Student: The target is an outer membrane protein beta-barrel domain-containing protein from Flavobacteriia.

Target sequence: MKKVILFLAALSIGRSYAQEIPKVEITPKNSWFKAGLISGIPMEKTKDVASFNVGLDVRAQYLFDSHLAVGIASGYNHFFAKDEFEDFGIIPLAGYTRYYFQKEGVFVGVDFGYGFLTNNDESSGGMYFNPQIGYHNDNWNIYGYYQNTFLDNFNIRALGIGATYNIKFK

Starting minibinder sequence: SEQEEAMREASEQALQVLKDYAESGDRSPEASAKAFADAFAIAFKFFLRFAEDKDSDGETAEEKQKRWFRANQ

This is the structural model for those sequences.
């Protein structure tokens, strides 16, 4: 019951962000989804328990102008365990912002919010901080990322590359 | 908890930055870049405050992580 309440609260907070920003009109021309894949290598202490991570990146984005975007990011990052350890995953639920320097070119961004740890115990989750630098055009985004999830007793970190496709309507 | 409250405060501050930007009507590259930088700085300060490994009495973060993820015997 507590896990369901926390999950629903996180979803409600995310939707409230989008709905609480006044004087914006969400249209197919300024908003779209992004979906794609990520891969990377565990970093710091995470290297002791996992060797490789792959996952999905899904986003809903609103573009204020030609440069500044905000949105909600989620997905799943699966960590393949080493030796005697079990696989685990991170499900992010985060707000994000990106700055696109040009119509096609470099962008920078950061995801900030919550990450859920999927390994079989009573839920663990914590702060999620995921900065990124990449290159985009009208259809695709390719980026390097440094994903951080800060749990009560330890941190999960990965450095990697992602690619998403822009899914626009109309 | 302290982390939860700090995260809530950081989220409120970042939301306020975006609200002020939206209400300003100023969409110049300079205004957009400032809004991004301000929101990033809020998240980064939170990151710096909470990024260190959390050792405990006689047990390091590394030891806790290994114990947590160890497969059943």

Tutor: Every structure and binding effect we discuss is a computed prediction, not a measurement.

Student: Do the binder mutations Phe46→Leu and Ala71→Lys together strengthen binding to the target?

Tutor: Yes, they are predicted to strengthen it. In the binder's second helix, Leu46 rests against target Phe112 and Met127, as the phenylalanine does. In the tail, Lys71 keeps alanine's backbone hydrogen bond to target Glu84, adds one to the Asp83 backbone, and lies along Glu84, Phe85 and Glu86. A long, positive side chain plausibly suits that acidic stretch, though neither mutation can be credited alone. Both enter the baseline, the design against which further mutants are compared.

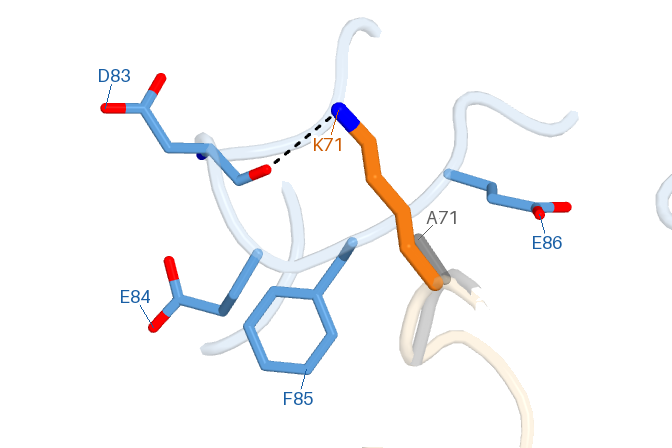
Ala71→Lys beside target Asp83, Glu84, Phe85 and Glu86, with the old side chain gray, the new one orange and target residues blue. The close-ups each come from a single predicted structure, whose polar contacts are dashed; the text counts only contacts that most of the models share.

Student: What is the expected effect of Ala33→Ile on binding?

Tutor: It is expected to have essentially none. Either residue sits against target Tyr99 from the second helix, and the larger hydrophobic side chain finds no additional partner. The baseline keeps Ala33.

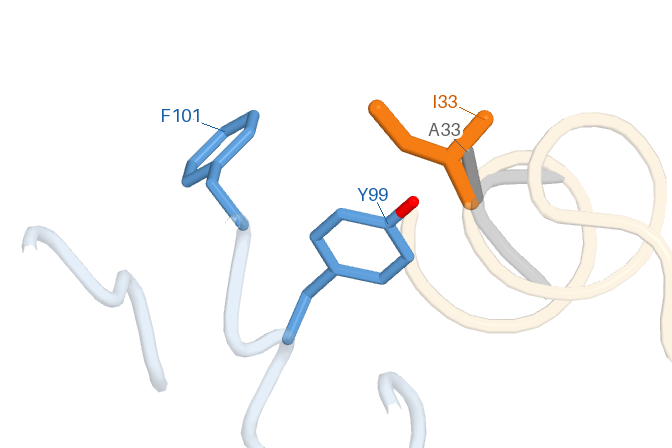
Ala33→Ile with target Tyr99 and Phe101.

Student: Tell me whether Ala51→Gly affects binding.

Tutor: It seems to: predicted binding improves. This position, in the loop after the second helix, hydrogen-bonds through its backbone to target Asn155 and Arg157 either way. The differences lie nearby: binder Asp53 now meets target Phe154, and binder Lys54 exchanges its contacts along target Leu151 to Asn153 for backbone hydrogen bonds with Asn153. Glycine permits backbone angles that alanine disfavors, which may let the loop settle more comfortably. Gly51 joins the baseline.

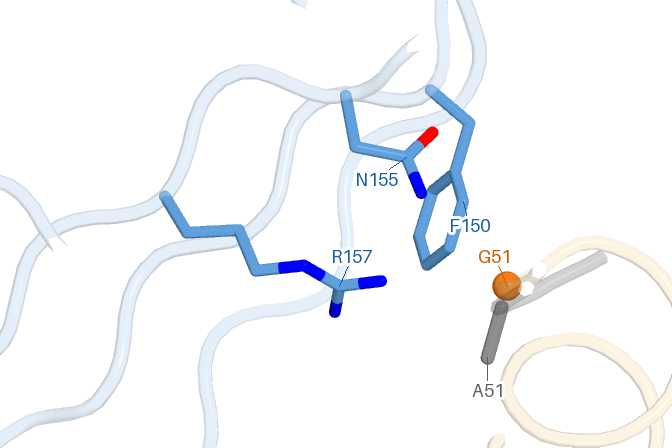
Ala51→Gly with target Phe150, Asn155 and Arg157.

Student: Does the mutant with Ala35→Arg and Phe44→Met retain less affinity than the baseline?

Tutor: Yes, it is predicted to retain far less. Both sites are in the second helix. Position 35 only grazes target Leu68 before and after, and Met44 still touches target Phe129. Elsewhere, some contacts form, but binder Phe40 loses target Phe129, binder Phe47 loses target Asn148, and binder Arg70 loses its salt bridge to target Glu84. Removing a ring may loosen the aromatic cluster around Phe129, or arginine may be unwelcome near a hydrophobic surface. The pair cannot separate these possibilities, and both mutations are dropped.

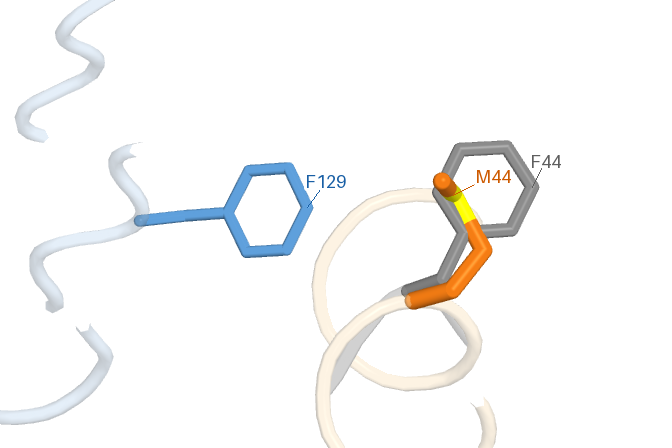
Phe44→Met with target Phe129.

Student: Does binding get worse or better with Ala14→Ile and Trp68→Met?

Tutor: Better, according to the prediction. In the first helix, Ile14 reaches target Phe112, where alanine has no steady contact. In the third helix, Met68 keeps tryptophan's backbone hydrogen bond to target Asn120 and its contacts with Glu122 and Phe154, but gives up Leu117, Ser123 and Leu151. The added hydrophobic packing at 14 may outweigh those losses, or flexible methionine may fit more easily. Both go into the baseline.

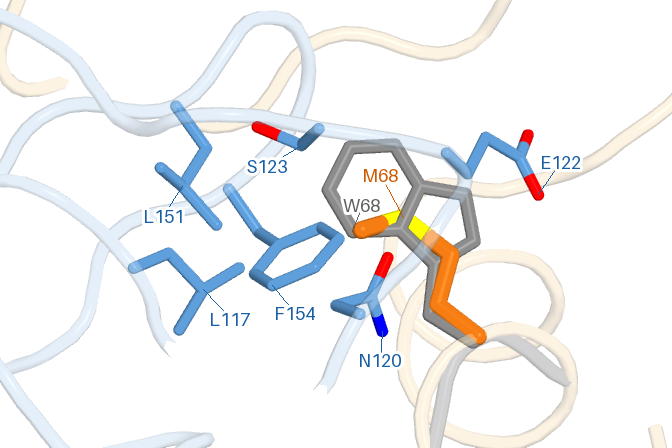
Trp68→Met with target Leu117, Asn120, Glu122, Ser123, Leu151 and Phe154.

Student: Would Glu62→Asp likely compromise the binder's hold?

Tutor: Unlikely; the modelled hold stays about the same. The shorter acid in the third helix forms a salt bridge with target Lys45, but remains near the negative charge of target Asp48. The new attraction brings no evident benefit, so Glu62 stays.

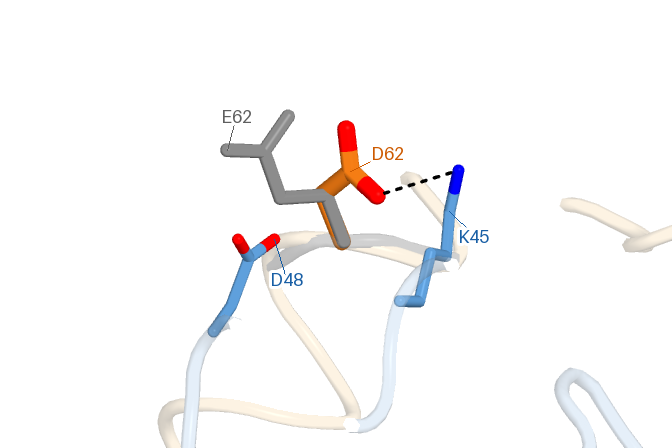
Glu62→Asp with target Lys45 and Asp48.

Student: Does Ala33→Gln strengthen binding?

Tutor: No, predicted binding stays about the same. Glutamine keeps the contact with target Tyr99 and adds a hydrogen bond to it, while binder Leu15 picks up target Ile21. Since alanine, isoleucine and glutamine fare alike, this position appears tolerant of both size and polarity. Ala33 remains.

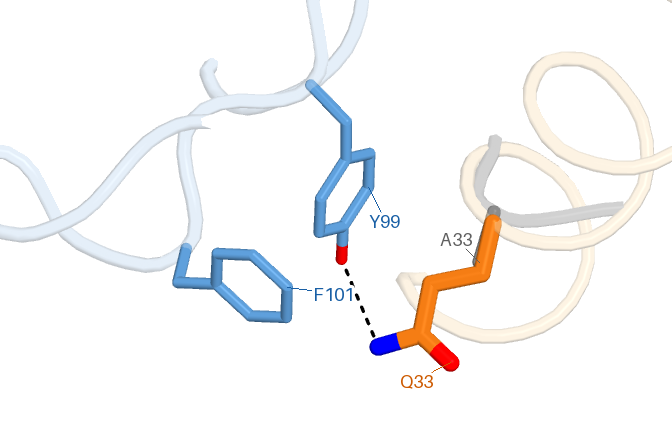
Ala33→Gln with target Tyr99 and Phe101.

Student: In short, what is the expected effect of Gln65→Met?

Tutor: No real effect is expected. From the third helix, both side chains lie against target Lys45, Val49 and Phe154. Methionine loses the hydrogen bond to the Lys45 backbone, while binder Lys66 gains contact with target Asp48. Filling this space may matter more than making that bond. The baseline keeps Gln65.

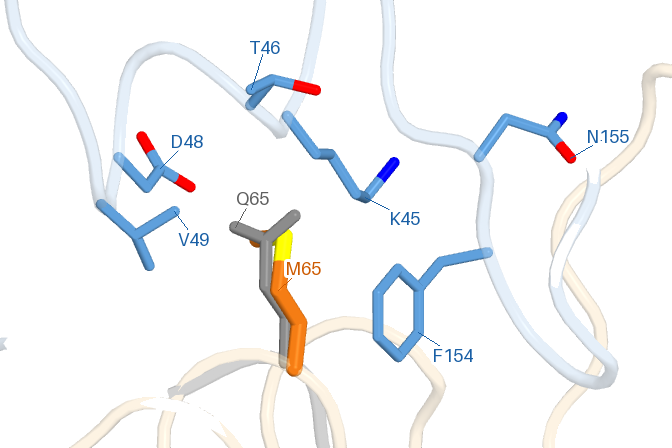
Gln65→Met with target Lys45, Asp48, Val49 and Phe154.

Student: Tell me whether Ser56→His with Met68→Gln affects binding.

Tutor: It seems to: computed binding weakens. In the loop, Ser56 hydrogen-bonds to target Asn153, whereas histidine finds no lasting partner. Gln68 still touches target Phe154 but loses Glu122 and the backbone hydrogen bond to Asn120. Binder Asp53 also stops packing against target Lys45 and Phe154. Both mutated sites lose interactions, so either could be responsible, and neither mutation is kept.

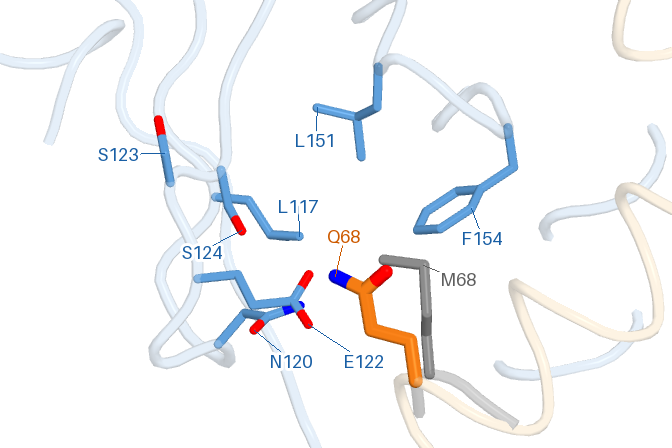
Met68→Gln with target Asn120, Glu122, Phe154 and their neighbors.

Student: Does the mutant with Tyr21→Val and Phe69→Arg retain less affinity than the baseline?

Tutor: Yes, its predicted affinity is far lower. In the first helix, Val21 still touches target Phe64 and Leu68 but cannot make tyrosine's hydrogen bond to Asp65. In the third helix, Phe69 nestles among target Phe85, Phe88, Leu117, Phe154 and Ile156. Arginine leaves that hydrophobic pocket, instead hydrogen-bonding to target Asn119 and forming a salt bridge with Asp121. Those polar contacts probably cannot repay the lost burial, although Val21 may share the blame. The baseline is unchanged.

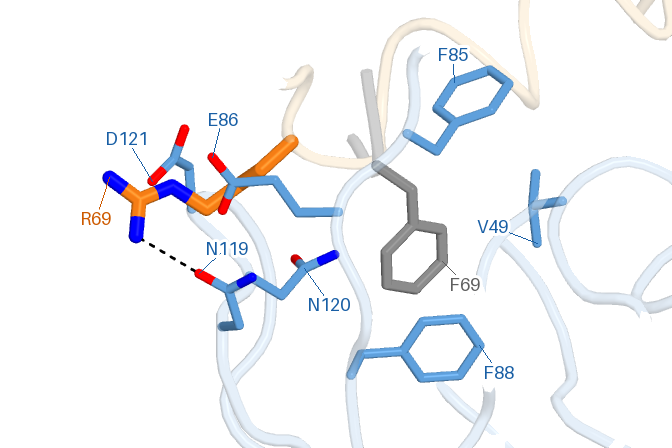
Phe69→Arg with target Phe85, Glu86, Phe88, Asn119 and Asp121.

Student: Does binding get worse or better with Phe69→Ile alone?

Tutor: Worse, the prediction says. Isoleucine loses the pocket contacts and the backbone hydrogen bond with target Glu86, touching only Asn119. The binder also shifts on the target, and its Asp53 loses the salt bridge to target Lys45. Hydrophobicity alone seems insufficient here: the pocket probably prefers a broad, flat ring to a branched chain. Phe69 stays.

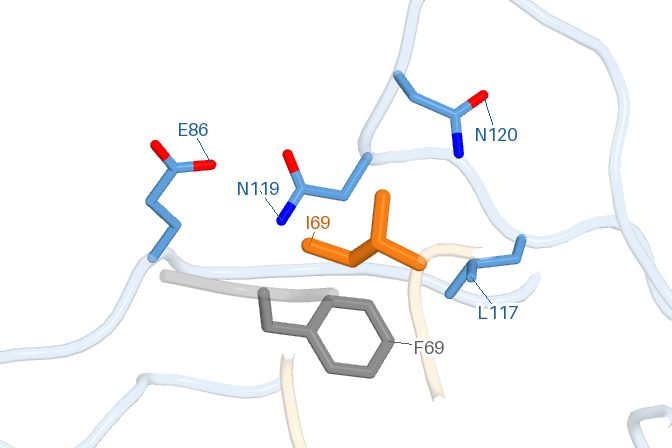
Phe69→Ile with target Glu86, Leu117, Asn119 and Asn120, the old binder laid onto the new pose.

Student: Would Lys71→Arg with Gln73→Phe likely compromise the hold?

Tutor: Unlikely; the hold is predicted to stay the same. Arg71 preserves lysine's contacts along target Asp83 to Glu86 and adds a hydrogen bond to the Phe85 backbone, suggesting that either long, positive side chain can serve. At the binder's very end, position 73 has no stable contact as either residue. Neither mutation is carried forward.

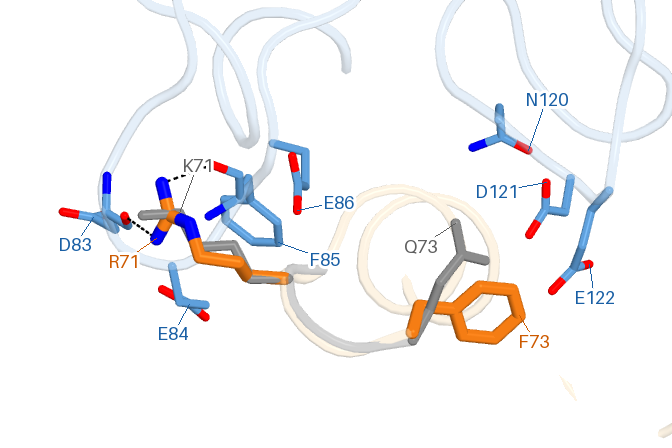
Lys71→Arg and Gln73→Phe with target Asp83 to Glu86 and Asn120 to Glu122.

Student: Do Glu23→Gln and Lys54→Thr strengthen binding?

Tutor: No, computed binding is about the same. Position 23, in the first helix, keeps its backbone hydrogen bond to target Lys23. Position 54, in the loop, keeps its backbone bonds to target Asn153, and threonine adds a side-chain bond there. Both positions engage the target mainly through the backbone, which may explain the tolerance. The baseline keeps Glu23 and Lys54.

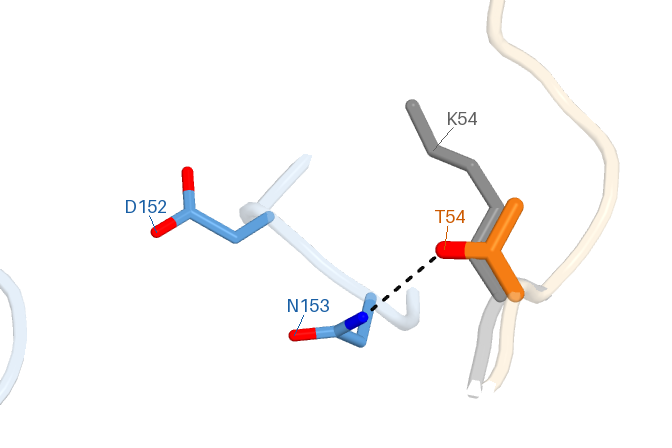
Lys54→Thr with target Asp152 and Asn153.

Student: What effect should I expect from Gln3→Ile with Asn72→Lys?

Tutor: They are expected to leave binding much as it is. Early in the first helix, Ile3 still touches target Met127 but loses glutamine's hydrogen bonds to the Met127 and Phe150 backbones. In the tail, Asn72 only brushes target Glu86, whereas lysine forms a salt bridge with target Asp121. Loss and gain may cancel, or both may be small. Neither mutation is adopted.

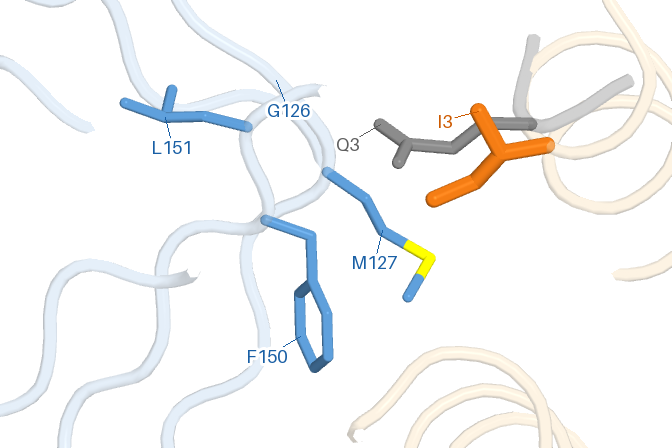
Gln3→Ile with target Gly126, Met127, Phe150 and Leu151.

Student: Tell me whether Gln3→Met with Tyr21→Lys affects binding.

Tutor: It doesn't appear to in the prediction. Met3 replaces the hydrogen bonds to target Met127 and Phe150 with packing against both. Lys21 loses target Phe64, keeps Leu68, and turns the hydrogen bond with Asp65 into a salt bridge. Like tyrosine, lysine offers a nonpolar stem and a polar tip, which may be why it can stand in. The baseline stays as it is.

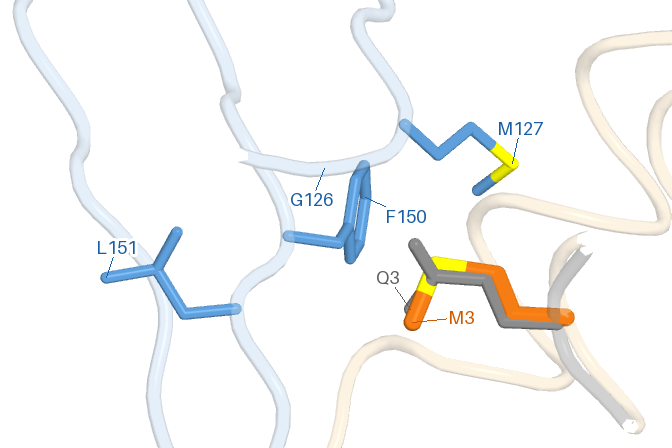
Gln3→Met with target Gly126, Met127, Phe150 and Leu151.

Student: Does the mutant with Gln3→Met and Lys71→Arg retain less affinity than the baseline?

Tutor: No, it is predicted to retain about the same. Met3 again lies against target Met127 and Phe150. Arg71 stays on target Glu84 and Glu86, hydrogen-bonding to the backbone of Phe85 in place of Asp83. These look like exchanges of similar value, and neither is kept.

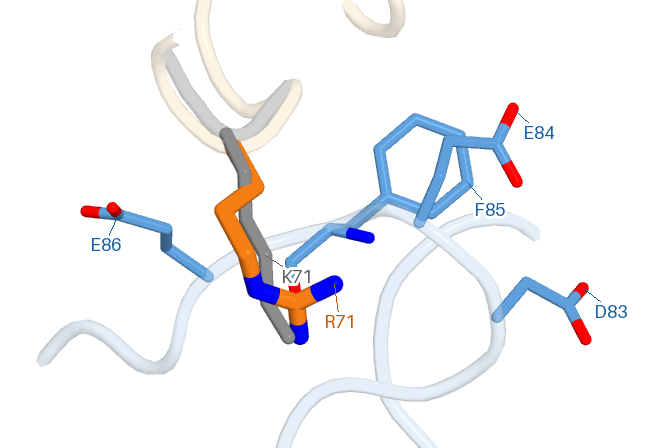
Lys71→Arg with target Asp83, Glu84, Phe85 and Glu86.

Student: Does binding get worse or better with Lys64→Ile and Lys71→Tyr?

Tutor: It is expected to get worse. In the third helix, Ile64 loses lysine's hydrogen bond and packing with target Asn153, and only skims Asp48, Val49 and Phe154. Tyr71 leaves the target's Asp83 to Glu86 stretch for Glu122. The binder changes position, and its Asp53 loses the salt bridge to target Lys45. Either lysine may help keep this part of the binder seated, and both remain in the baseline.

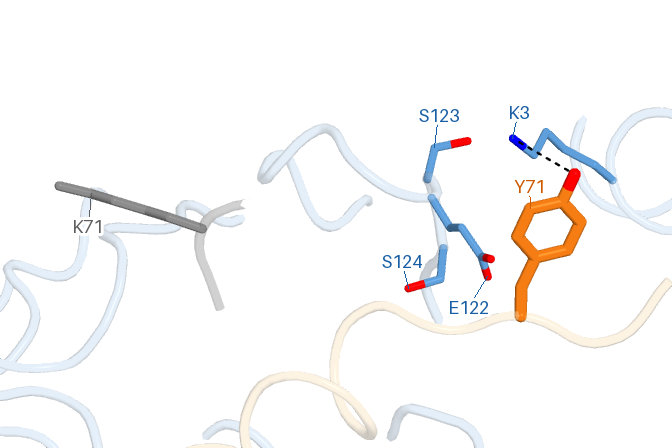
Lys71→Tyr with target Lys3, Glu122, Ser123 and Ser124, the old binder laid onto the new pose.

Student: Would Phe69→Ser likely compromise the hold?

Tutor: Yes, the modelled hold weakens. Serine keeps the backbone hydrogen bond with target Glu86 and still touches Phe85, but no longer reaches Phe88, Leu117, Phe154 or Ile156. The binder's loop also loses bonds to target Lys45 and Asn153. Because the Glu86 bond survives, the ring's packing is probably what makes Phe69 valuable, and the baseline retains it.

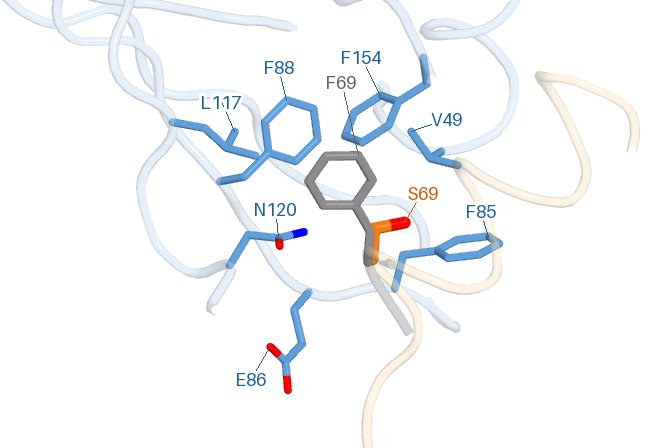
Phe69→Ser with target Phe85, Glu86, Phe88, Leu117 and Phe154.

Student: Which design ranks best overall?

Tutor: The baseline carrying Ala14→Ile, Phe46→Leu, Ala51→Gly, Trp68→Met and Ala71→Lys. It is predicted to bind far better than the starting design, and its interface is modelled with confidence.

Its sequence is: SEQEEAMREASEQILQVLKDYAESGDRSPEASAKAFADAFAIAFKLFLRFGEDKDSDGETAEEKQKRMFRKNQ

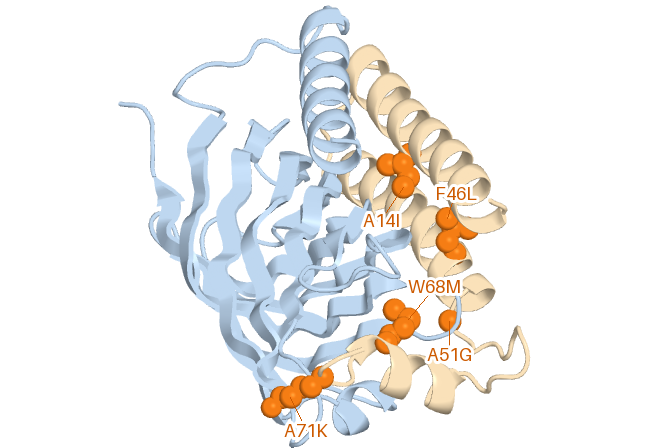
The whole final complex, with the target pale blue, the binder pale orange and side chains that differ from the start as orange spheres.

Student: What does this target want from a binder?

Tutor: The predictions favor a broad hydrophobic face against the target's strands. Binder Ile14, Ala43 and Leu46 meet target Phe112, while binder Phe40, Phe44 and Phe47 gather around target Phe129. Binder Phe36 covers target Thr97 to Tyr99, though no mutant probes it. The clearest preference is for phenylalanine at binder position 69, filling the pocket lined by target Phe85, Phe88, Leu117, Phe154 and Ile156.

Around that core, they favor glycine at binder position 51, in a loop that hydrogen-bonds to target Asn153, Asn155 and Arg157. A long, positive side chain seems to suit position 71, beside the target's acidic loop, and methionine seems to suit 68. Of the retained mutations, however, only Gly51 shows its benefit in isolation.

The predictions argue against replacing Phe69, even with hydrophobic isoleucine. They also disfavor the binder pairs Arg35 with Met44, His56 with Gln68, Val21 with Arg69, and Ile64 with Tyr71. Binder positions 3, 33, 62 and 65 tolerate the substitutions tried, but an extra hydrogen bond or salt bridge does not by itself mean better predicted binding. The favored designs keep the aromatic packing intact and the loop and tail seated on the target.